# Reading a nanobody interface with the toxin RelE

The target is RelE, the toxin of a bacterial addiction module.

Target sequence: MRKLQTVAELPTFTSQAAAIFSAEEKEEVISFLAANPLAGDEIPGTGGVRKVRVPAKGKGKRGGARVIYYWYSEDAPLYALLVYAKNKKTDLTPYEAKVVSALARAIKEHYRTRTK

Starting nanobody (VHH) sequence: QVQLVESGGGMVQPGGSLRLSCAASGFDFGLYTMSWVRRAPGKGPEWVSDILPGDGITYYADSVKGRFTISRDNAKNTLYLQMNSLKPEDTALYYCVKINIEDDGRSYSWGQGTQVTVSS

Numbering runs sequentially along each chain, with no antibody scheme. The site centers on a target helix running from Y95 to Y111, where hydrophobic V99, A102, L103, A106 and I107 are bordered by charged K98, R105 and E109. Target L10, P11, T12 and the strand residue Y79 lie alongside.

The nanobody's CDR1 meets the Y95 end of the helix, CDR2 covers the hydrophobic face and its neighbors, and CDR3 reaches target R105 and E109. Each variant is made from and compared with the best design so far, called the parent. All structures and outcomes here are computed predictions, with no experiment behind them.

## 1. L31V and Y59S

In CDR1, L31 rests against target Y95, K98 and V99. In CDR2, Y59 hydrogen-bonds to target Y79 and leans on H110 and Y111. Replacing both brings a large predicted loss. The nanobody can no longer be placed reliably, perhaps because two smaller side chains loosen its hold on both ends of the helix.

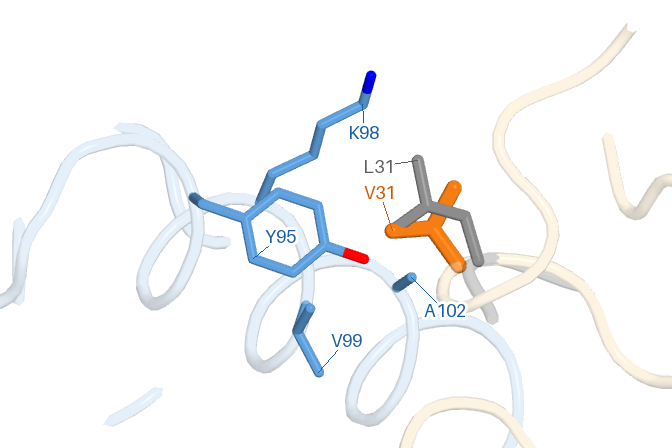
L31V beside target Y95, K98, V99 and A102, with the old side chain gray, the new one orange and target residues blue. The close-ups each come from a single predicted structure, whose polar contacts are dashed; the text follows the consensus of the predictions, so the two can differ.

## 2. L31W and Y59L

Here tryptophan takes the place beside target Y95, K98 and V99, and leucine the place beside Y79, H110 and Y111. This variant comes out far behind in the prediction, with no dependable binding position. Keeping both residues hydrophobic seems insufficient: tryptophan may be too bulky, or leucine a poor substitute for a flat ring.

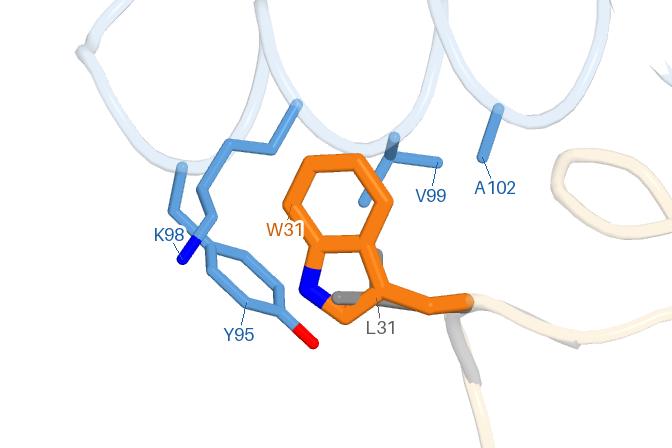
L31W, overlaid on the parent's pose, near target Y95, K98 and V99.

## 3. Y59F

This replacement removes only the hydroxyl that bonds to target Y79. The variant is expected to be a stronger binder and becomes the parent. F59 retains contact with target H110. A partly buried hydroxyl must give up its bonds to water, and this one may not repay that cost.

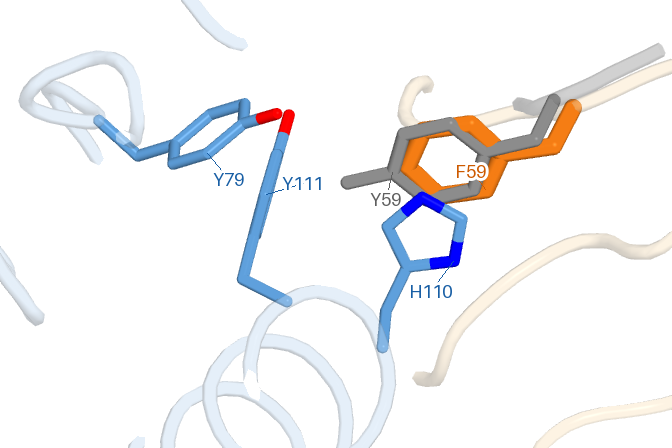
Y59F beside target Y79, H110 and Y111.

## 4. T33P and F59L

T33 in CDR1 only grazes target A106, while F59 lies against target H110. The predicted loss is large, and the docking becomes uncertain. Losing the ring at binder position 59 is again a suspect, although proline could also distort the CDR1 backbone.

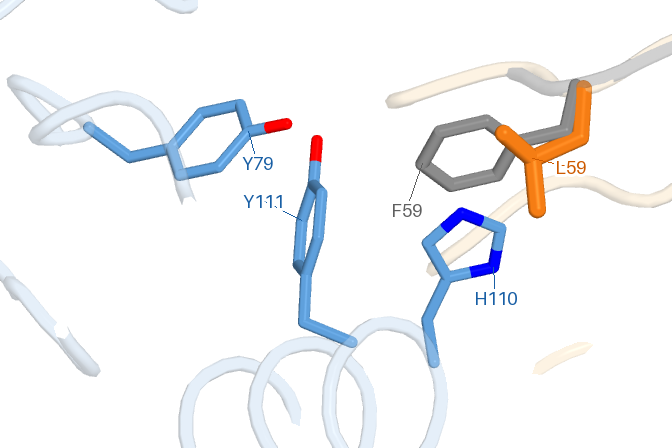
F59L, superimposed on the parent's pose, near target Y79, H110 and Y111.

## 5. G30I, I101Y and D103G

Binder G30 in CDR1 and D103 in CDR3 have no consistent partners, while I101 in CDR3 touches target R105, A106 and E109. The combination comes out ahead in the prediction, and all three replacements carry forward.

Y101 keeps those neighbors, and the G103 backbone hydrogen-bonds to target R105. I30 brushes target Y95, which binder L31 now leaves. Glycine's flexibility may let the loop turn toward the arginine, but no single replacement can be credited.

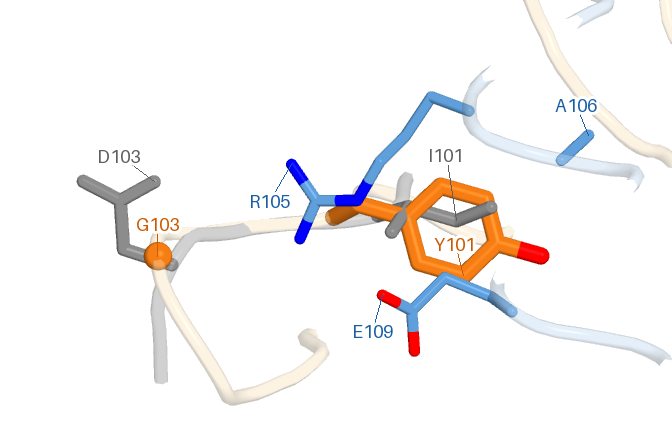
I101Y and D103G alongside target R105, A106 and E109.

## 6. I57L and Y108E

I57 in CDR2 contacts target L10, Y79, L103 and I107, whereas Y108 in CDR3 has no regular contact. The result is a predicted gain, making this the new parent.

L57 keeps only target Y79 and I107, E108 stays unengaged, and binder D55 settles against target T12. Leucine's shape or the added negative charge might help, but the contacts do not clearly explain the gain.

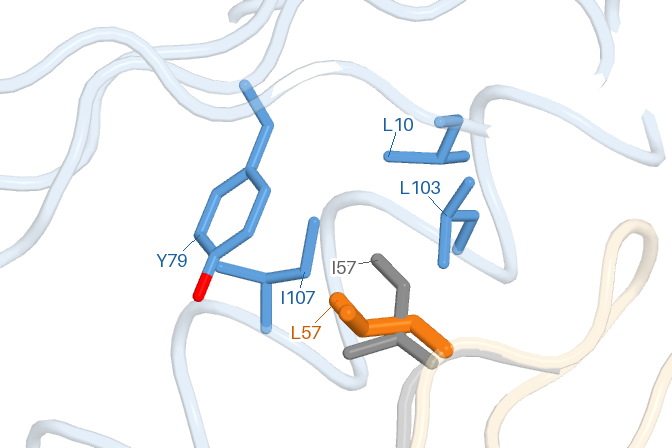
I57L among target L10, Y79, L103 and I107.

## 7. D28L

D28 in CDR1 hydrogen-bonds to target Y95. With leucine there, the nanobody is expected to be a weaker binder, so the parent stays. L28 cannot make that side-chain bond and finds no lasting contact in exchange, suggesting that this polar link is useful.

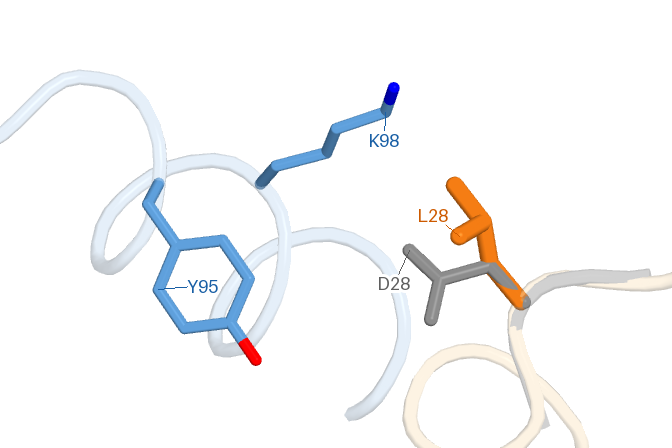
D28L near target Y95 and K98.

## 8. I30M

Binder I30 makes only glancing contact with target Y95. Methionine leaves the prediction about level and is not kept. M30 reaches target Y95 and V99, and binder L31 regains Y95. The cost of ordering a flexible side chain may cancel the extra packing.

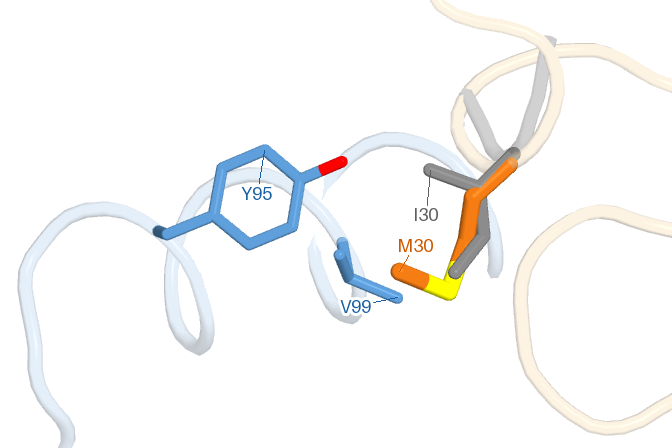
I30M beside target Y95 and V99.

## 9. L57V

Binder L57 sits against target Y79 and I107. Shortening it to valine makes little predicted difference, and leucine remains. V57 touches target L10, Y79 and L103, so this patch appears to accommodate branched hydrophobic residues in more than one way.

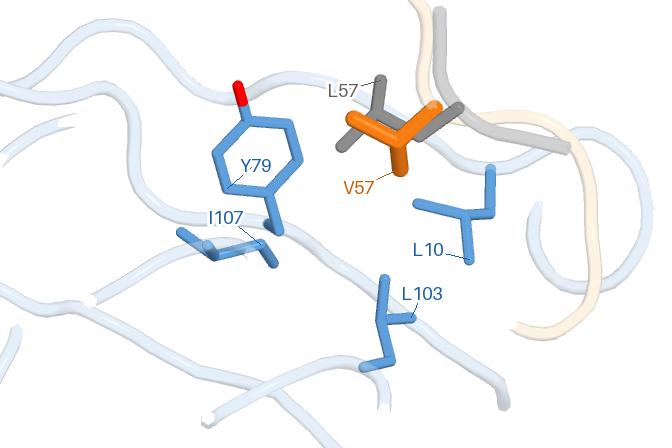
L57V among target L10, Y79, L103 and I107.

## 10. L31M, D55Y and Y101H

L31 touches target K98 and V99. D55 in CDR2 lies along target L10, P11 and T12, hydrogen-bonding to the backbone and side chain of T12. Y101 covers target R105, A106 and E109. The variant roughly ties in the prediction and is set aside.

M31 keeps leucine's partners, and Y55 trades the hydrogen bonds for contact with target T12, L82 and V99. Binder L57 gains target L10, but H101 retains only E109 and binder G103 loses its bond to R105. Gains and losses may offset each other.

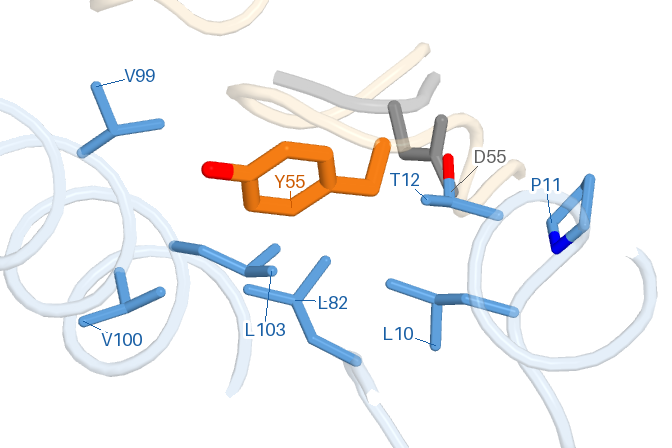
D55Y with nearby target residues, including T12, L82 and V99.

## 11. L31D, L57I and G105H

In the parent, L31 meets target K98 and V99, L57 meets target Y79 and I107, and G105 in CDR3 skims target R105. A much weaker binder is expected from these replacements.

D31 forms a salt bridge with target K98, I57 adds target L10, and H105 has no stable partner. Binder D28 loses its bond to target Y95, D55 its packing against T12, and Y101 its contact with A106. Putting a charge beside hydrophobic V99 may unsettle the interface despite the salt bridge, though the other replacements could contribute.

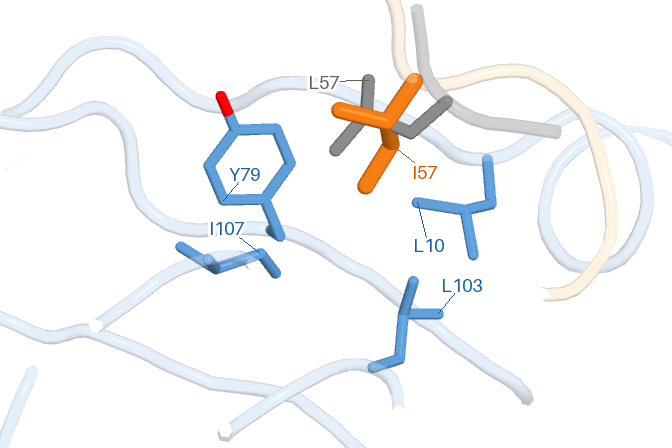
L57I among target L10, Y79, L103 and I107.

## 12. L57Y and G103P

L57 contacts target Y79 and I107, and the G103 backbone bonds to target R105. This pair comes out behind in the prediction.

Y57 extends across target A8, E9, L10 and Y79, P103 loses the bond, and binder L52 parts from target A106 and I107. The larger ring may lift CDR2 off the helix, while proline may restrict CDR3.

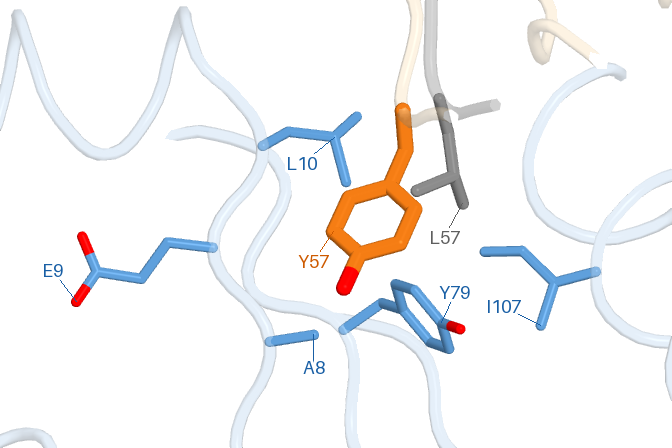
L57Y with target A8, E9, L10, Y79 and I107.

## 13. T33M and P53L

T33 lies just within reach of target A106, and P53 in CDR2 nestles against target A102, L103 and A106. The prediction shows a large loss, with no reliable arrangement of the complex. Small alanines allow a close approach to the helix, which may leave little room for either larger residue.

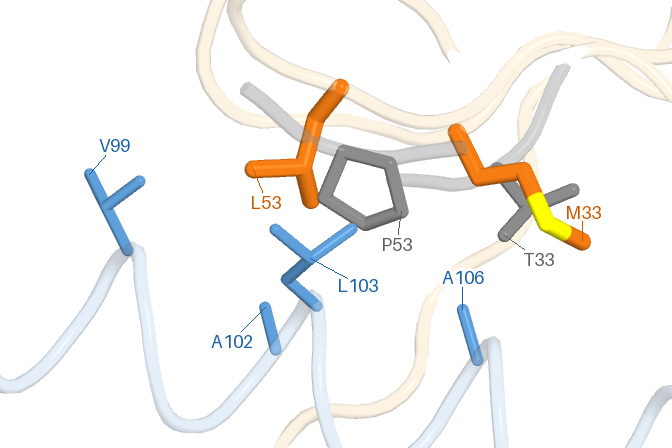
P53L and T33M near target V99, A102, L103 and A106.

## 14. L52F, P53A and L57D

All three sit in CDR2. L52 touches target L103, A106 and I107, P53 touches A102, L103 and A106, and L57 touches Y79 and I107. The variant falls far behind in the prediction, and its placement is unresolved. Added bulk, lost proline rigidity and a charge against hydrophobic surface are all plausible causes.

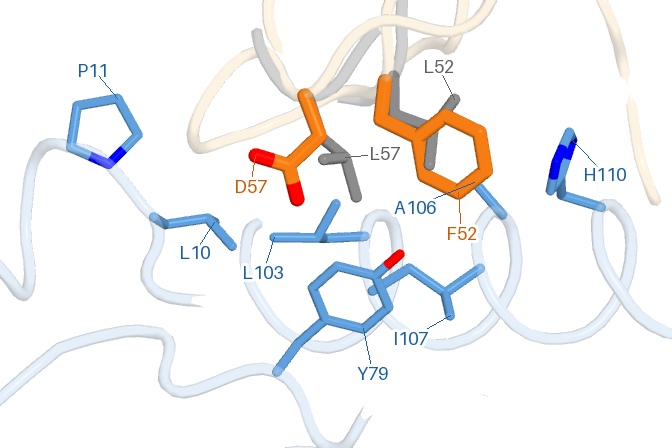
L52F and L57D, overlaid on the parent's pose, with target residues including Y79, L103, A106 and I107.

## 15. I30V

Valine trims a carbon from binder I30, which lightly brushes target Y95. Predicted binding is essentially unchanged, and the parent stands. V30 makes fuller contact with Y95, but as with methionine, more contact at this edge seems to add little.

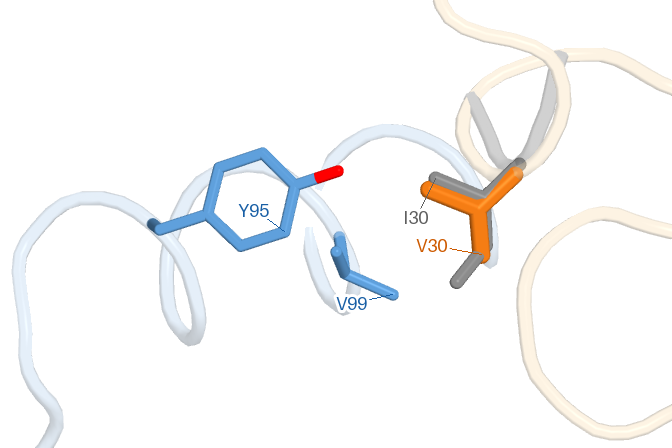
I30V beside target Y95 and V99.

## 16. P53Y and F59Y

P53 fits against target A102, L103 and A106, and F59 in this parent touches target H110 and Y111. Two tyrosines bring a large predicted loss and leave the binding geometry undefined. The starting design docks with Y59, so crowding at binder position 53 is the likelier main cause.

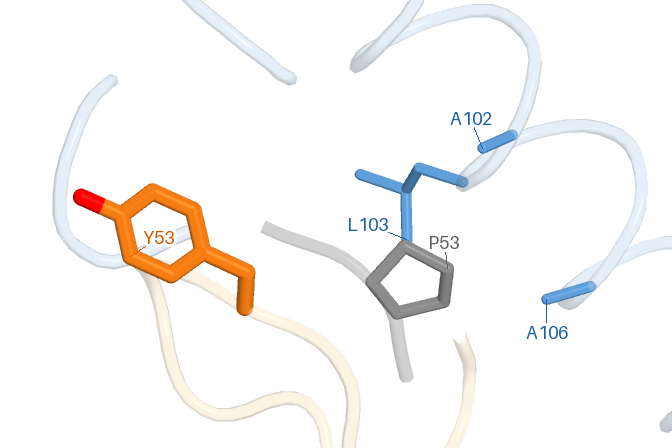
P53Y, superimposed on the parent's pose, against target A102, L103 and A106.

## 17. G54M

G54 in CDR2 has only marginal contact with target V99. The variant comes out about even in the prediction and is not adopted. Yet M54 reaches target L10, T12, L82, V99 and L103, and binder L57 gains L10. There appears to be room here, but losing glycine's backbone freedom may offset the benefit of filling it.

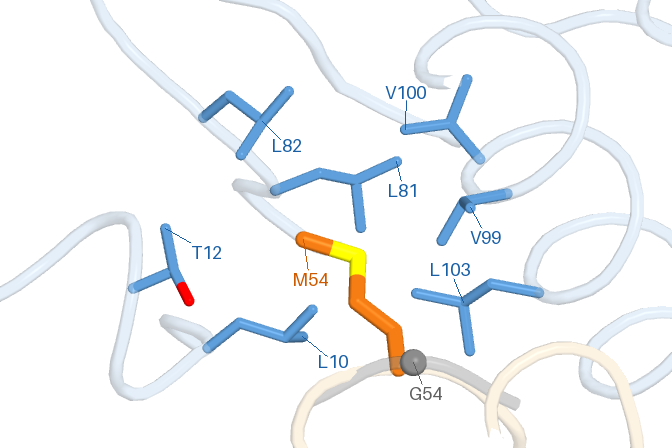
G54M among target residues including L10, T12, L82, V99 and L103.

## 18. P53Y and F59D

Tyrosine replaces the proline facing target A102, L103 and A106, and aspartate replaces the ring against target H110 and Y111. This is expected to be a far weaker binder. No trustworthy interface emerges, consistent with the other variants that replace P53 or remove the ring at binder position 59.

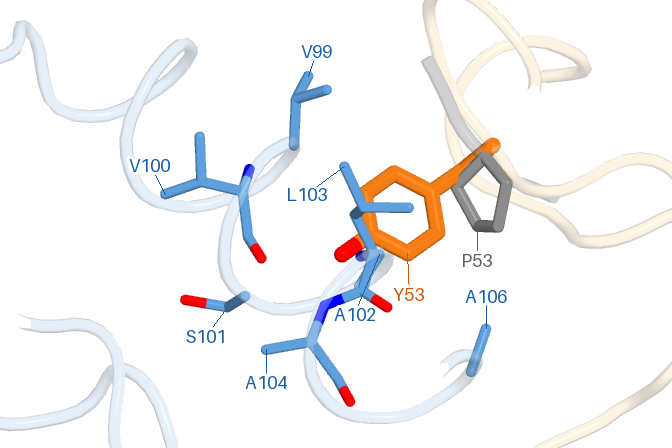
P53Y, overlaid on the parent's pose, beside target residues including A102, L103 and A106.

## 19. L57I, F59Y and G103D

These replacements restore three starting residues. In the parent, L57 contacts target Y79 and I107, F59 contacts H110 and Y111, and G103 bonds to R105. The outcome is a predicted loss.

I57 adds target L10, Y59 recovers its bond to target Y79 but leaves Y111, and D103 holds no consistent contact. The returning hydroxyl and the missing backbone bond may both contribute, in keeping with variants 3 and 5.

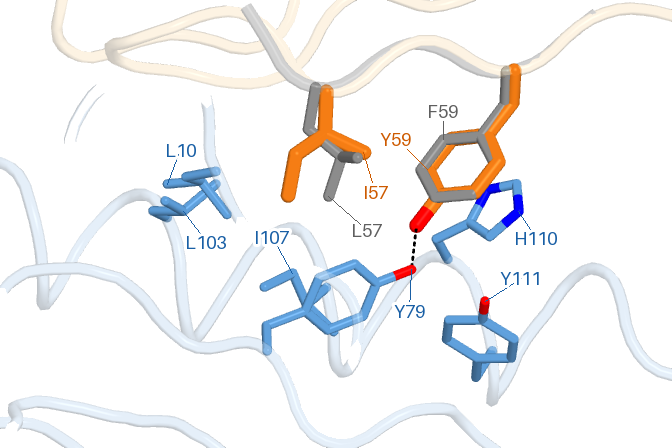
L57I and F59Y with target L10, Y79, L103, I107, H110 and Y111.

## The final design

The best design overall is variant 6, carrying G30I, I57L, Y59F, I101Y, D103G and Y108E. It comes out far ahead of the start in the prediction, with a confidently modelled interface.

Final sequence: QVQLVESGGGMVQPGGSLRLSCAASGFDFILYTMSWVRRAPGKGPEWVSDILPGDGLTFYADSVKGRFTISRDNAKNTLYLQMNSLKPEDTALYYCVKINYEGDGRSESWGQGTQVTVSS

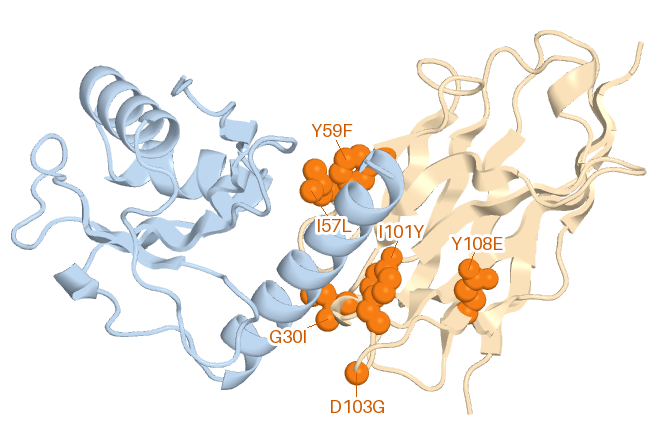
The final complex, with the target pale blue, the binder pale orange and side chains that differ from the start as orange spheres.

## What this target wants from a binder

The predictions favor a compact hydrophobic CDR2 against the target helix: L52 and P53 over target L103 and A106, leucine or valine at 57 beside target Y79, and phenylalanine at 59 against target H110 and Y111. Only the preference for phenylalanine over tyrosine is a gain isolated by a single replacement.

Around that core, the favored design has a hydrophobic residue at 31 beside target V99, and Y101 across target R105, A106 and E109. Hydrogen bonds link binder D28 to target Y95, the G103 backbone to target R105, and D55 to target T12, although D55 appears replaceable. Extra hydrophobic contact from binder positions 30 and 54 brings no predicted benefit.

The predictions argue against trading D28 for leucine. With less certainty, because those replacements come in groups, they also disfavor replacing P53, removing the ring at 59, giving up glycine at 103, or placing a negative charge at 31 or 57.